# Side-chain swaps in a nanobody against a metal-sulfur cluster assembly factor

The target was a bacterial metal-sulfur cluster assembly factor.

Target sequence: MNQNKLQKANPMNEAEVREVLKTVVDPEIGINIVDLGLIYKIETQPDSIRVELTMTSPTCPLHQVIITQMEQILRQNFPDAKNIDSQLVWYPPWSPDMMSDEAKSRLGWGL

Starting nanobody, numbered sequentially along the chain: EVQLVESGGGLVQAGGSLRLSCVASGIDISTAAMAWYRQPPGNERDWVATILFQFTHYADSVKGRFTVSRDNAKNTLYLQMNSLEPEDTATYYCWDYPYNIWGQGTLVTVSS

Structure prediction before any mutation:
């Protein structure tokens, strides 16, 4: 099979989606949602992206802002994704230990 | 101007309790770590507890006896200290990670 001959878009992969999501910043914390550890699952199919995410607190009022920004940036960067589905989940509960080492350092966790 | 002001220290007998307060002014303490440190007489400053959002972490020596909390509306950090021991005698400082600001400290003396 000659994949170059078909000139089709490659399937979106989890790593590329995750990299794009690093541009989505929590507006109160100032750290991107990937480094905060808010992204629990990314599933990709040839024409769809599904993201499971959480928030730092169940009472966080920012979830709509973050979800809207995430869906907008995914549409902009993956035009082949005809369906983008985001699901807010609460289990396991988020904790600061889920943050990247850089985010922990920026927030003073573990000092 | 940015300030942290500790209060609530004093003399207490072993087994007793105290609650320390740290009032912040000129900064919003709600989105990054705040901590309590203590400096025993003649010793270096030791970490006691950290709070980030609603999550807390404690030094082993105080776990189960001390509780750190924060009232973001009052811009105030608290340390509830129970079952105090003479080894808890120290000057207690609050610390603000984003600006690396320390208070002037409040002295806690625990007598046996």
């Amino acid at each position: 099979m000659n994949q170059n001959k078909l000139q089709k878009a490659n399937p979106m992969n989890e790593a590329e989606v995750r990299e794009v999501l690093k541009t989505v910043v929590d507006p109160e914390i100032g750290i991107n949602i990937v480094d905060l550890g808010l992204i629990y699952k990314i599933e990709t199919q040839p024409d769809s992206i599904r993201v499971e995410l959480t928030m730092t607190s169940p009472t966080c009022p920012l979830h709509q802002v973050i979800i809207t920004q995430m869906e907008q940036i995914l549409r902009q960067n993956f035009p082949d994704a005809k369906n983008i589905d985001s699901q807010l989940v609460w289990y396991p509960p988020w904790s600061p230990d889920m943050m990247s080492d850089e985010a922990k350092s920026r927030l003073g966790w573990g000092l | 101007e940015v300030q942290l002001v500790e209060s609530g220290g004093g003399l207490v007998q072993a087994g007793g309790s105290l609650r320390l307060s740290c009032v912040a002014s000129g900064i919003d303490i709600s989105t990054a770590a705040m901590a309590w440190y203590r400096q025993p007489p003649g010793n270096e400053r030791d970490w006691v507890a950290t709070i980030l959002f609603q999550f807390t972490h404690y030094a082993d020596s105080v776990k189960g006896r001390f509780t750190v909390s924060r009232d973001n509306a009052k811009n105030t950090l608290y340390l509830q200290m129970n079952s105090l021991e003479p080894e808890d005698t120290a000057t207690y400082y609050c610390w603000d990670y984003p600006y690396n600001i320390w208070g002037q400290g409040t002295l806690v003396t625990v007598s046996s």

All structures here were predicted, and every binding outcome was computed from their interfaces rather than measured.

## 1. T31N and H57K

Swapping T31N in CDR1 and H57K in CDR2 increased predicted affinity. N31 added a hydrogen bond to target E28, while K57, like the histidine, lay against target W109. The binder also shifted: A33 traded its backbone hydrogen bond with target L107 for one with I29, and A32 formed another with target E28. This backbone pairing may explain the gain, though neither swap was tested alone. The variant became the template.

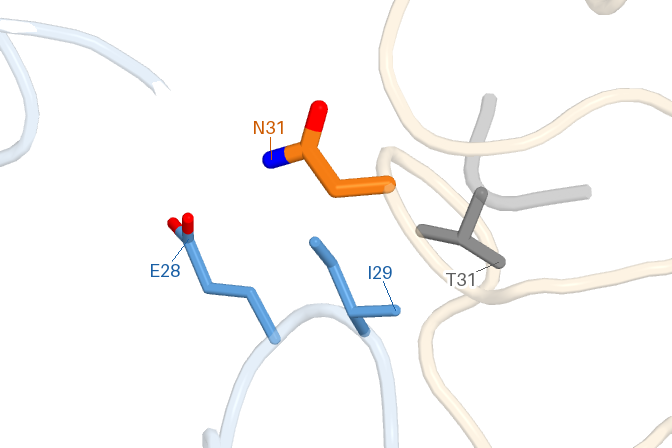
T31N beside target E28 and I29, with the old side chain gray, the new one orange and target residues blue. Each close-up shows one of several predicted models, with close polar atoms joined by dashes; the text goes by what most predictions agree on, which may be fewer bonds.

## 2. A32Y and F55L

Together, A32Y in CDR1 and F55L in CDR2 were predicted to impair binding. Y32 rested on target I29, but positions 31 and 32 both lost their hydrogen bonds to target E28, perhaps because the bulky ring displaced the loop. L55 kept target P96 and W109 but no longer reached W94. The template was kept.

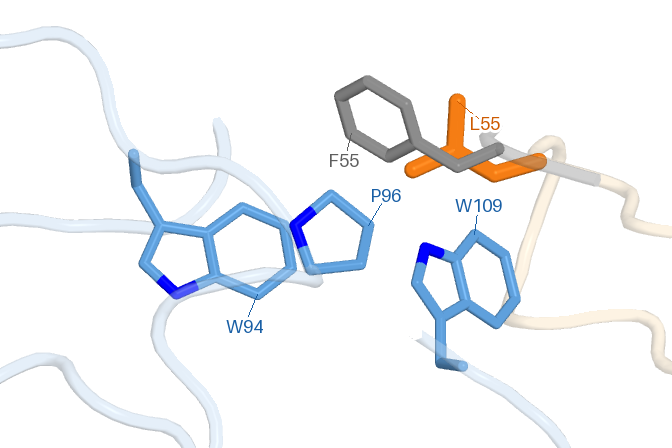
F55L with target W94, P96 and W109.

## 3. F53A

With F53A in CDR2, the nanobody was expected to be a stronger binder. The phenylalanine had contacted target I29 and S57, whereas alanine only grazed I29, and binder L52 lost contact with target P96. These losses did not explain the gain, though the ring may have been awkward to accommodate. A53 entered the template.

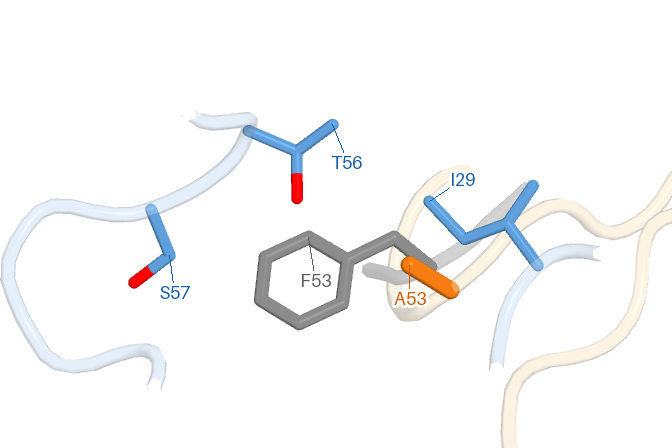
F53A with target I29, T56 and S57.

## 4. N31P and K57H

Predicted affinity decreased sharply with N31P and K57H. In the template these positions met target E28 and W109, respectively, but the variant could not be placed reliably. Histidine had been tolerated in the starting design, so suspicion fell on proline, which could have distorted the neighboring CDR1 backbone. Neither swap was retained.

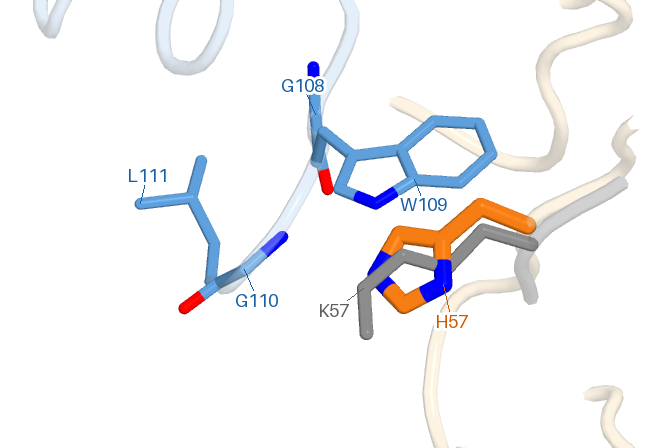
K57H with target G108, W109, G110 and L111.

## 5. F55A and W95D

Combining F55A with W95D in CDR3 was predicted to impair binding severely. F55 had nestled against target W94, P96 and W109, and binder W95 against target R106 and L107. No dependable binding arrangement remained, plausibly because two large nonpolar surfaces were removed and a charge added. Both swaps were dropped.

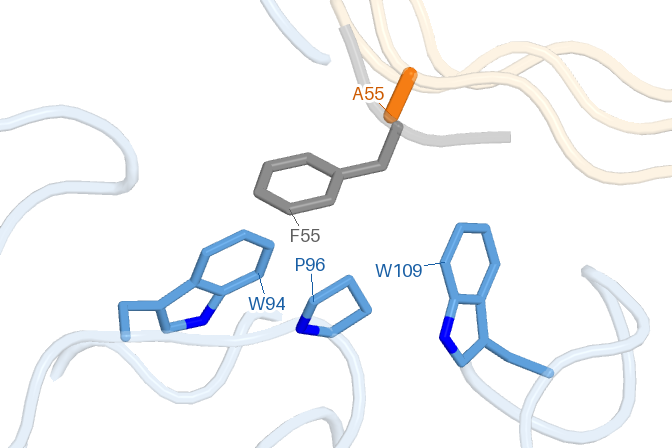
F55A with target W94, P96 and W109.

## 6. K57E

The charge reversal K57E greatly decreased predicted affinity. Lysine had lain against target W109; with glutamate, the binder's placement became uncertain. An electron-rich tryptophan ring generally suits a long, positive side chain better than a carboxylate, which may explain the difference. The template kept K57.

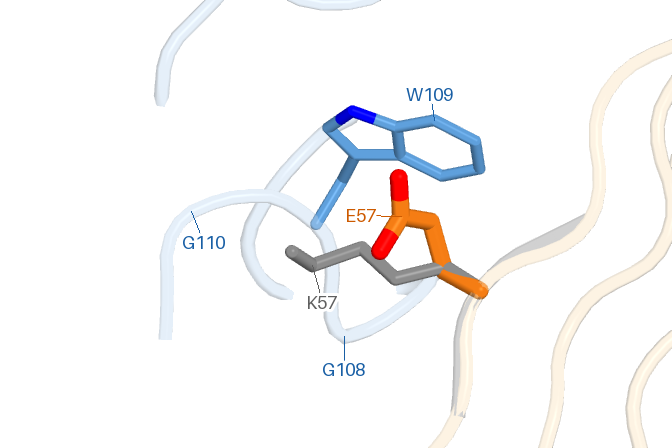
K57E near target G108, W109 and G110, with the variant laid onto the earlier design's pose.

## 7. F55L

On its own, F55L left predicted affinity essentially unchanged. Leucine again held target P96 and W109 while losing W94, and binder N100 gained a hydrogen bond to target R106. The aromatic ring thus seemed dispensable, pointing to A32Y as the likelier problem in variant 2, although the template had since changed. F55 stayed.

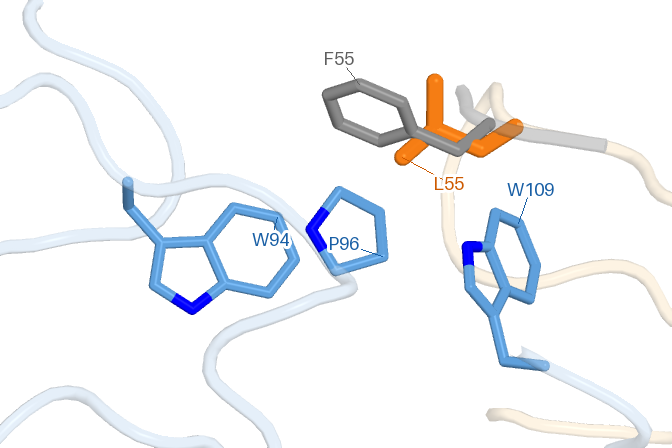
F55L beside target W94, P96 and W109.

## 8. T50D and P98A

The variant carrying T50D in CDR2 and P98A in CDR3 was expected to be a much weaker binder. T50 had touched target L107 and W109 and hydrogen-bonded to the L107 backbone; aspartate kept only W109. Position 98 moved from target G30 to I29, and the CDR1 backbone pairing slipped, with binder A33 now bonding to target E28. A charge among nonpolar groups may have driven the shift, but losing the rigid proline could also have contributed. The template stood.

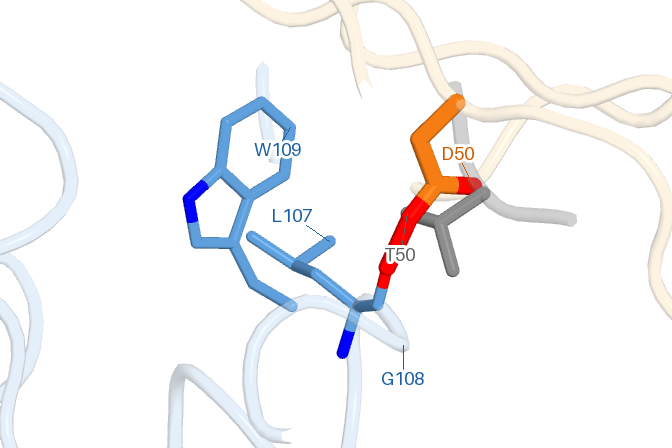
T50D with target L107, G108 and W109.

## 9. N31M and T50A

N31M and T50A were jointly predicted to improve binding. Methionine lay against target E28, as asparagine had. Alanine gave up the hydrogen bond to target L107 but still contacted L107 and W109, suggesting that a small nonpolar group sufficed on this hydrophobic patch. The contacts did not reveal which swap helped, and both joined the template.

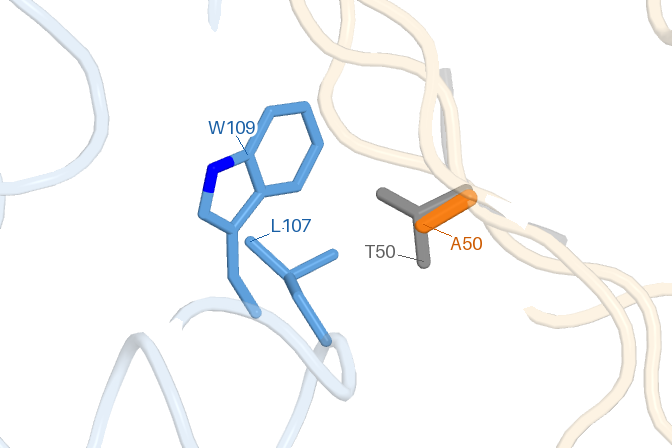
T50A with target L107 and W109.

## 10. Y97K

Y97K in CDR3 brought a large decrease in predicted affinity. Tyrosine had fitted against target I31, A103, R106 and L107 and hydrogen-bonded to R106. The lysine variant had no reliable placement, possibly because a flexible, positive chain was a poor substitute for a broad ring beside an arginine. Y97 was retained.

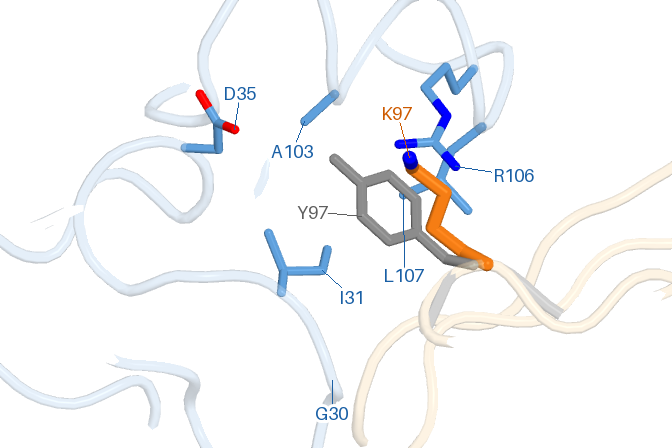
Y97K near target I31, A103, R106 and L107, with the variant laid onto the earlier design's pose.

## 11. P98M

Predicted affinity increased with P98M. Methionine contacted target G30 just as proline had, so the differences lay elsewhere: the backbone of binder Y97 gained a hydrogen bond to target R106, and target L107 gained packing with binder L52 while losing it with binder W47. Removing proline may have let CDR3 settle more favorably. M98 was carried forward.

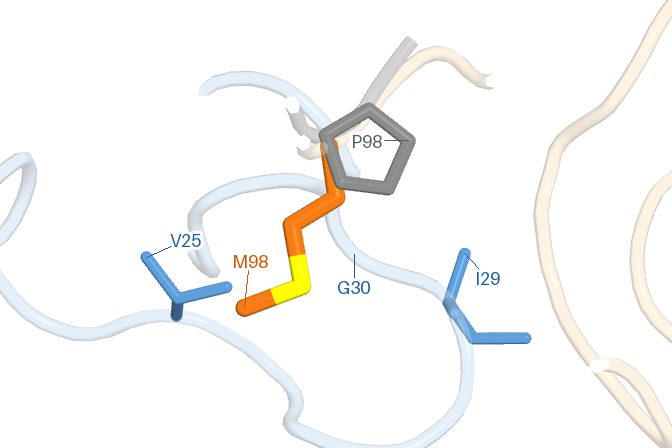
P98M with target V25, I29 and G30.

## 12. A33I and L52V

A33I in CDR1 with L52V in CDR2 was predicted to impair binding greatly. A33 had paired with the backbone of target I29 and touched I31 and L107, while L52 had reached target I29, W94, M99 and L107. No trustworthy complex emerged. Isoleucine may have crowded a tight site, valine may have left a gap, or both. The template was unchanged.

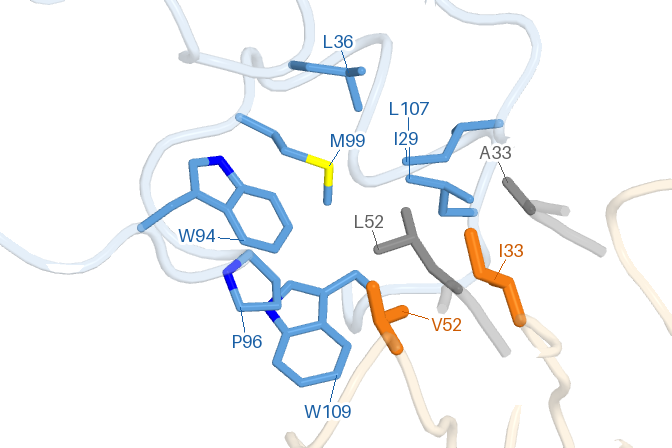
A33I and L52V with target residues including I29, W94, M99 and L107.

## 13. Y97F and M98L

A far weaker binder was expected from Y97F plus M98L. F97 still lay among target I31, R106 and L107, but lost target A103 and the hydrogen bond to R106. Framework Y37 also lost its bond to the target R106 backbone, and position 98 moved from target G30 to E28. Either the missing hydroxyl or the branched leucine could have unsettled CDR3, and neither swap was kept.

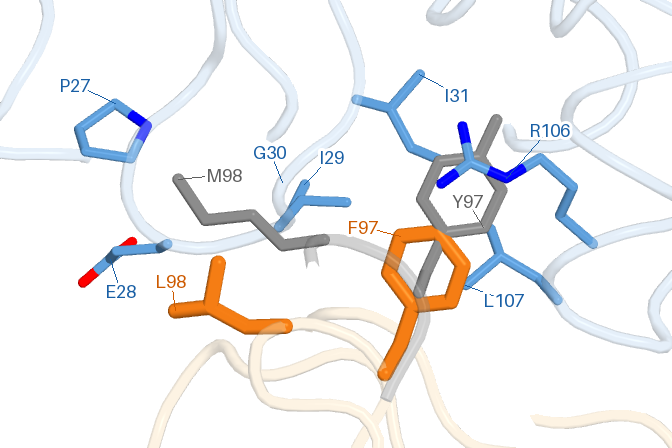
Y97F and M98L with target residues including E28, G30, I31 and R106.

## 14. A32D

A32D alone decreased predicted affinity steeply. Alanine had paired its backbone with target E28, whereas aspartate found no consistent partner. The binder shifted, its M31 and A33 losing contacts with target E28, I29 and I31, while framework W47 gained contacts with target G108 and G110. Repulsion between aspartate and the acidic E28 was a plausible cause. The template kept A32.

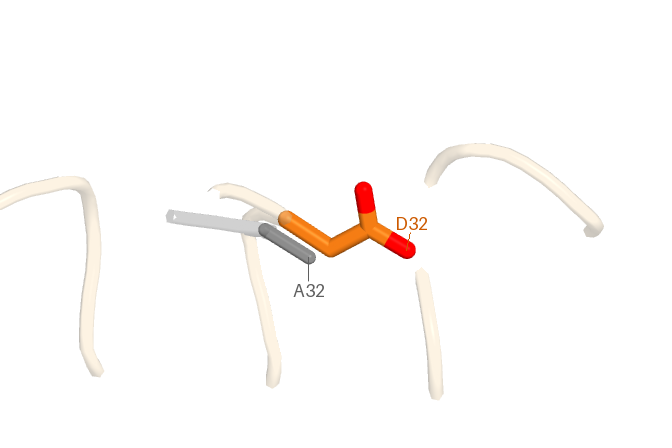
A32D with the old binder laid onto the new pose and no target residue close enough to draw.

## 15. Y97R

The Y97R swap was predicted to impair binding heavily. Tyrosine had contacted target I31, A103 and R106, but arginine left the complex without a credible arrangement. As with lysine, a positive charge seemed ill suited to a partly nonpolar site bordered by target R106. The variant was set aside.

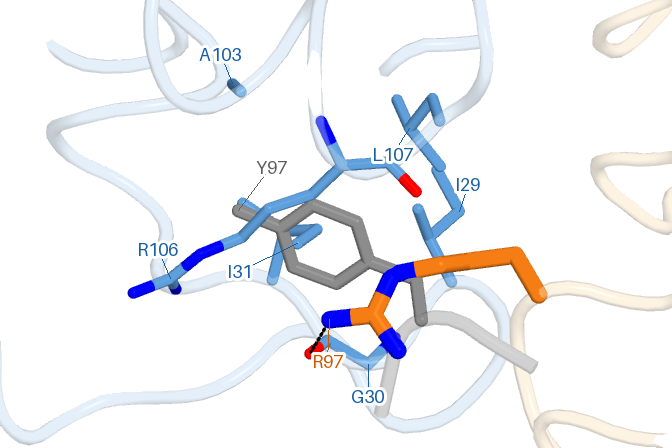
Y97R with target residues including I31, A103, R106 and L107.

## 16. A53M and Y97F

Pairing A53M with Y97F greatly decreased predicted affinity. Methionine reached target T56 and W94, where alanine had only brushed I29, and F97 again lost target A103 and the R106 hydrogen bond. The binder moved, breaking both CDR1 backbone bonds. Renewed bulk at 53 and the missing hydroxyl at 97 were both plausible causes. The template remained as before.

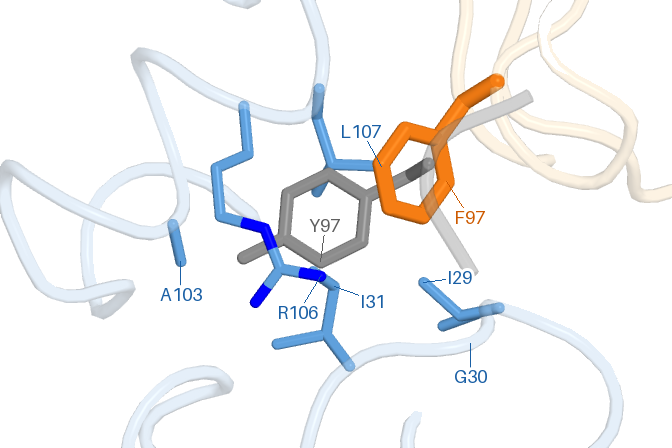
Y97F with target residues including I31, A103, R106 and L107.

## 17. Y97P

With Y97P, the nanobody was expected to be a much weaker binder. Proline touched only target L107, giving up tyrosine's contacts with I31, A103 and R106. Binder W47 gained contacts with target G108 and G110 as the pose shifted, but the CDR1 backbone pairing was lost. This suggested that Y97, which was kept, helped position the whole interface.

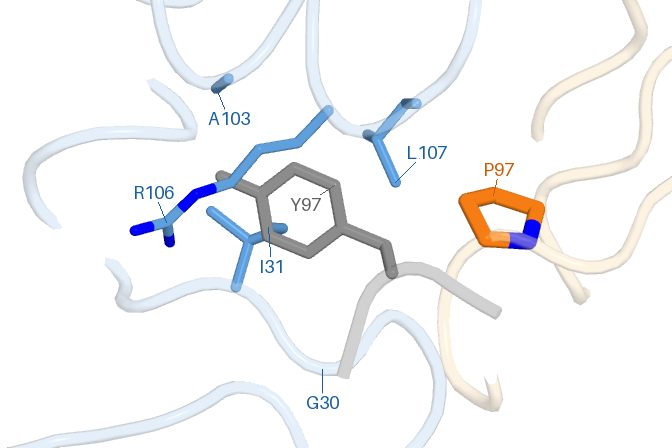
Y97P with target G30, I31, A103, R106 and L107.

## 18. I51V

I51V in CDR2 was predicted to impair binding. Isoleucine had only skimmed target W109, and valine made similarly marginal contact with L107 and W109. The contacts did not explain the loss, though I51 may have supported the loop from within. The swap was not adopted.

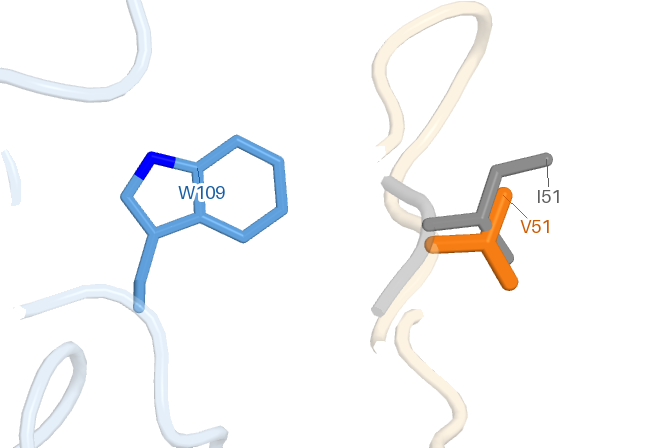
I51V beside target W109.

## What the predictions favor

The best design was variant 11, carrying T31M, T50A, F53A, H57K and P98M relative to the start, with a large increase in predicted affinity.

Final sequence: EVQLVESGGGLVQAGGSLRLSCVASGIDISMAAMAWYRQPPGNERDWVAAILAQFTKYADSVKGRFTVSRDNAKNTLYLQMNSLEPEDTATYYCWDYMYNIWGQGTLVTVSS

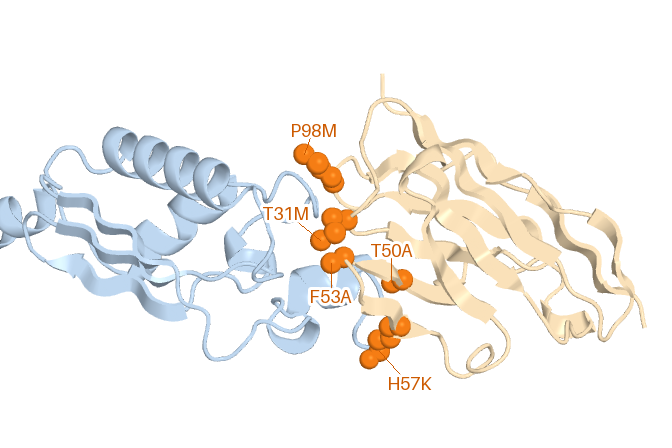
The final complex, with the target pale blue, the binder pale orange and side chains that differ from the start as orange spheres.

The predictions favor a binder whose CDR1 backbone pairs with target E28 and I29, using alanines at 32 and 33, with M31 alongside E28. They also favor nonpolar cover for target W94, P96, M99, L107 and W109, supplied by a small residue at 50, leucine at 52, phenylalanine or leucine at 55 and tryptophan at 95. Alanine is preferred at 53, isoleucine at 51, and lysine at 57 beside target W109.

In CDR3, the predictions favor tyrosine at 97 against target I31, A103 and R106, followed by methionine at 98. Framework Y37 and W47 add modelled hydrogen bonds to the target backbone at R106 and L107.

The clearest things to avoid are negative charge at binder positions 32 and 57, and positive charge or proline at 97. Proline at 31, bulk at 32 or 33, aspartate at 50 or 95 and phenylalanine at 97 also look unfavorable, although each was tested only alongside another swap.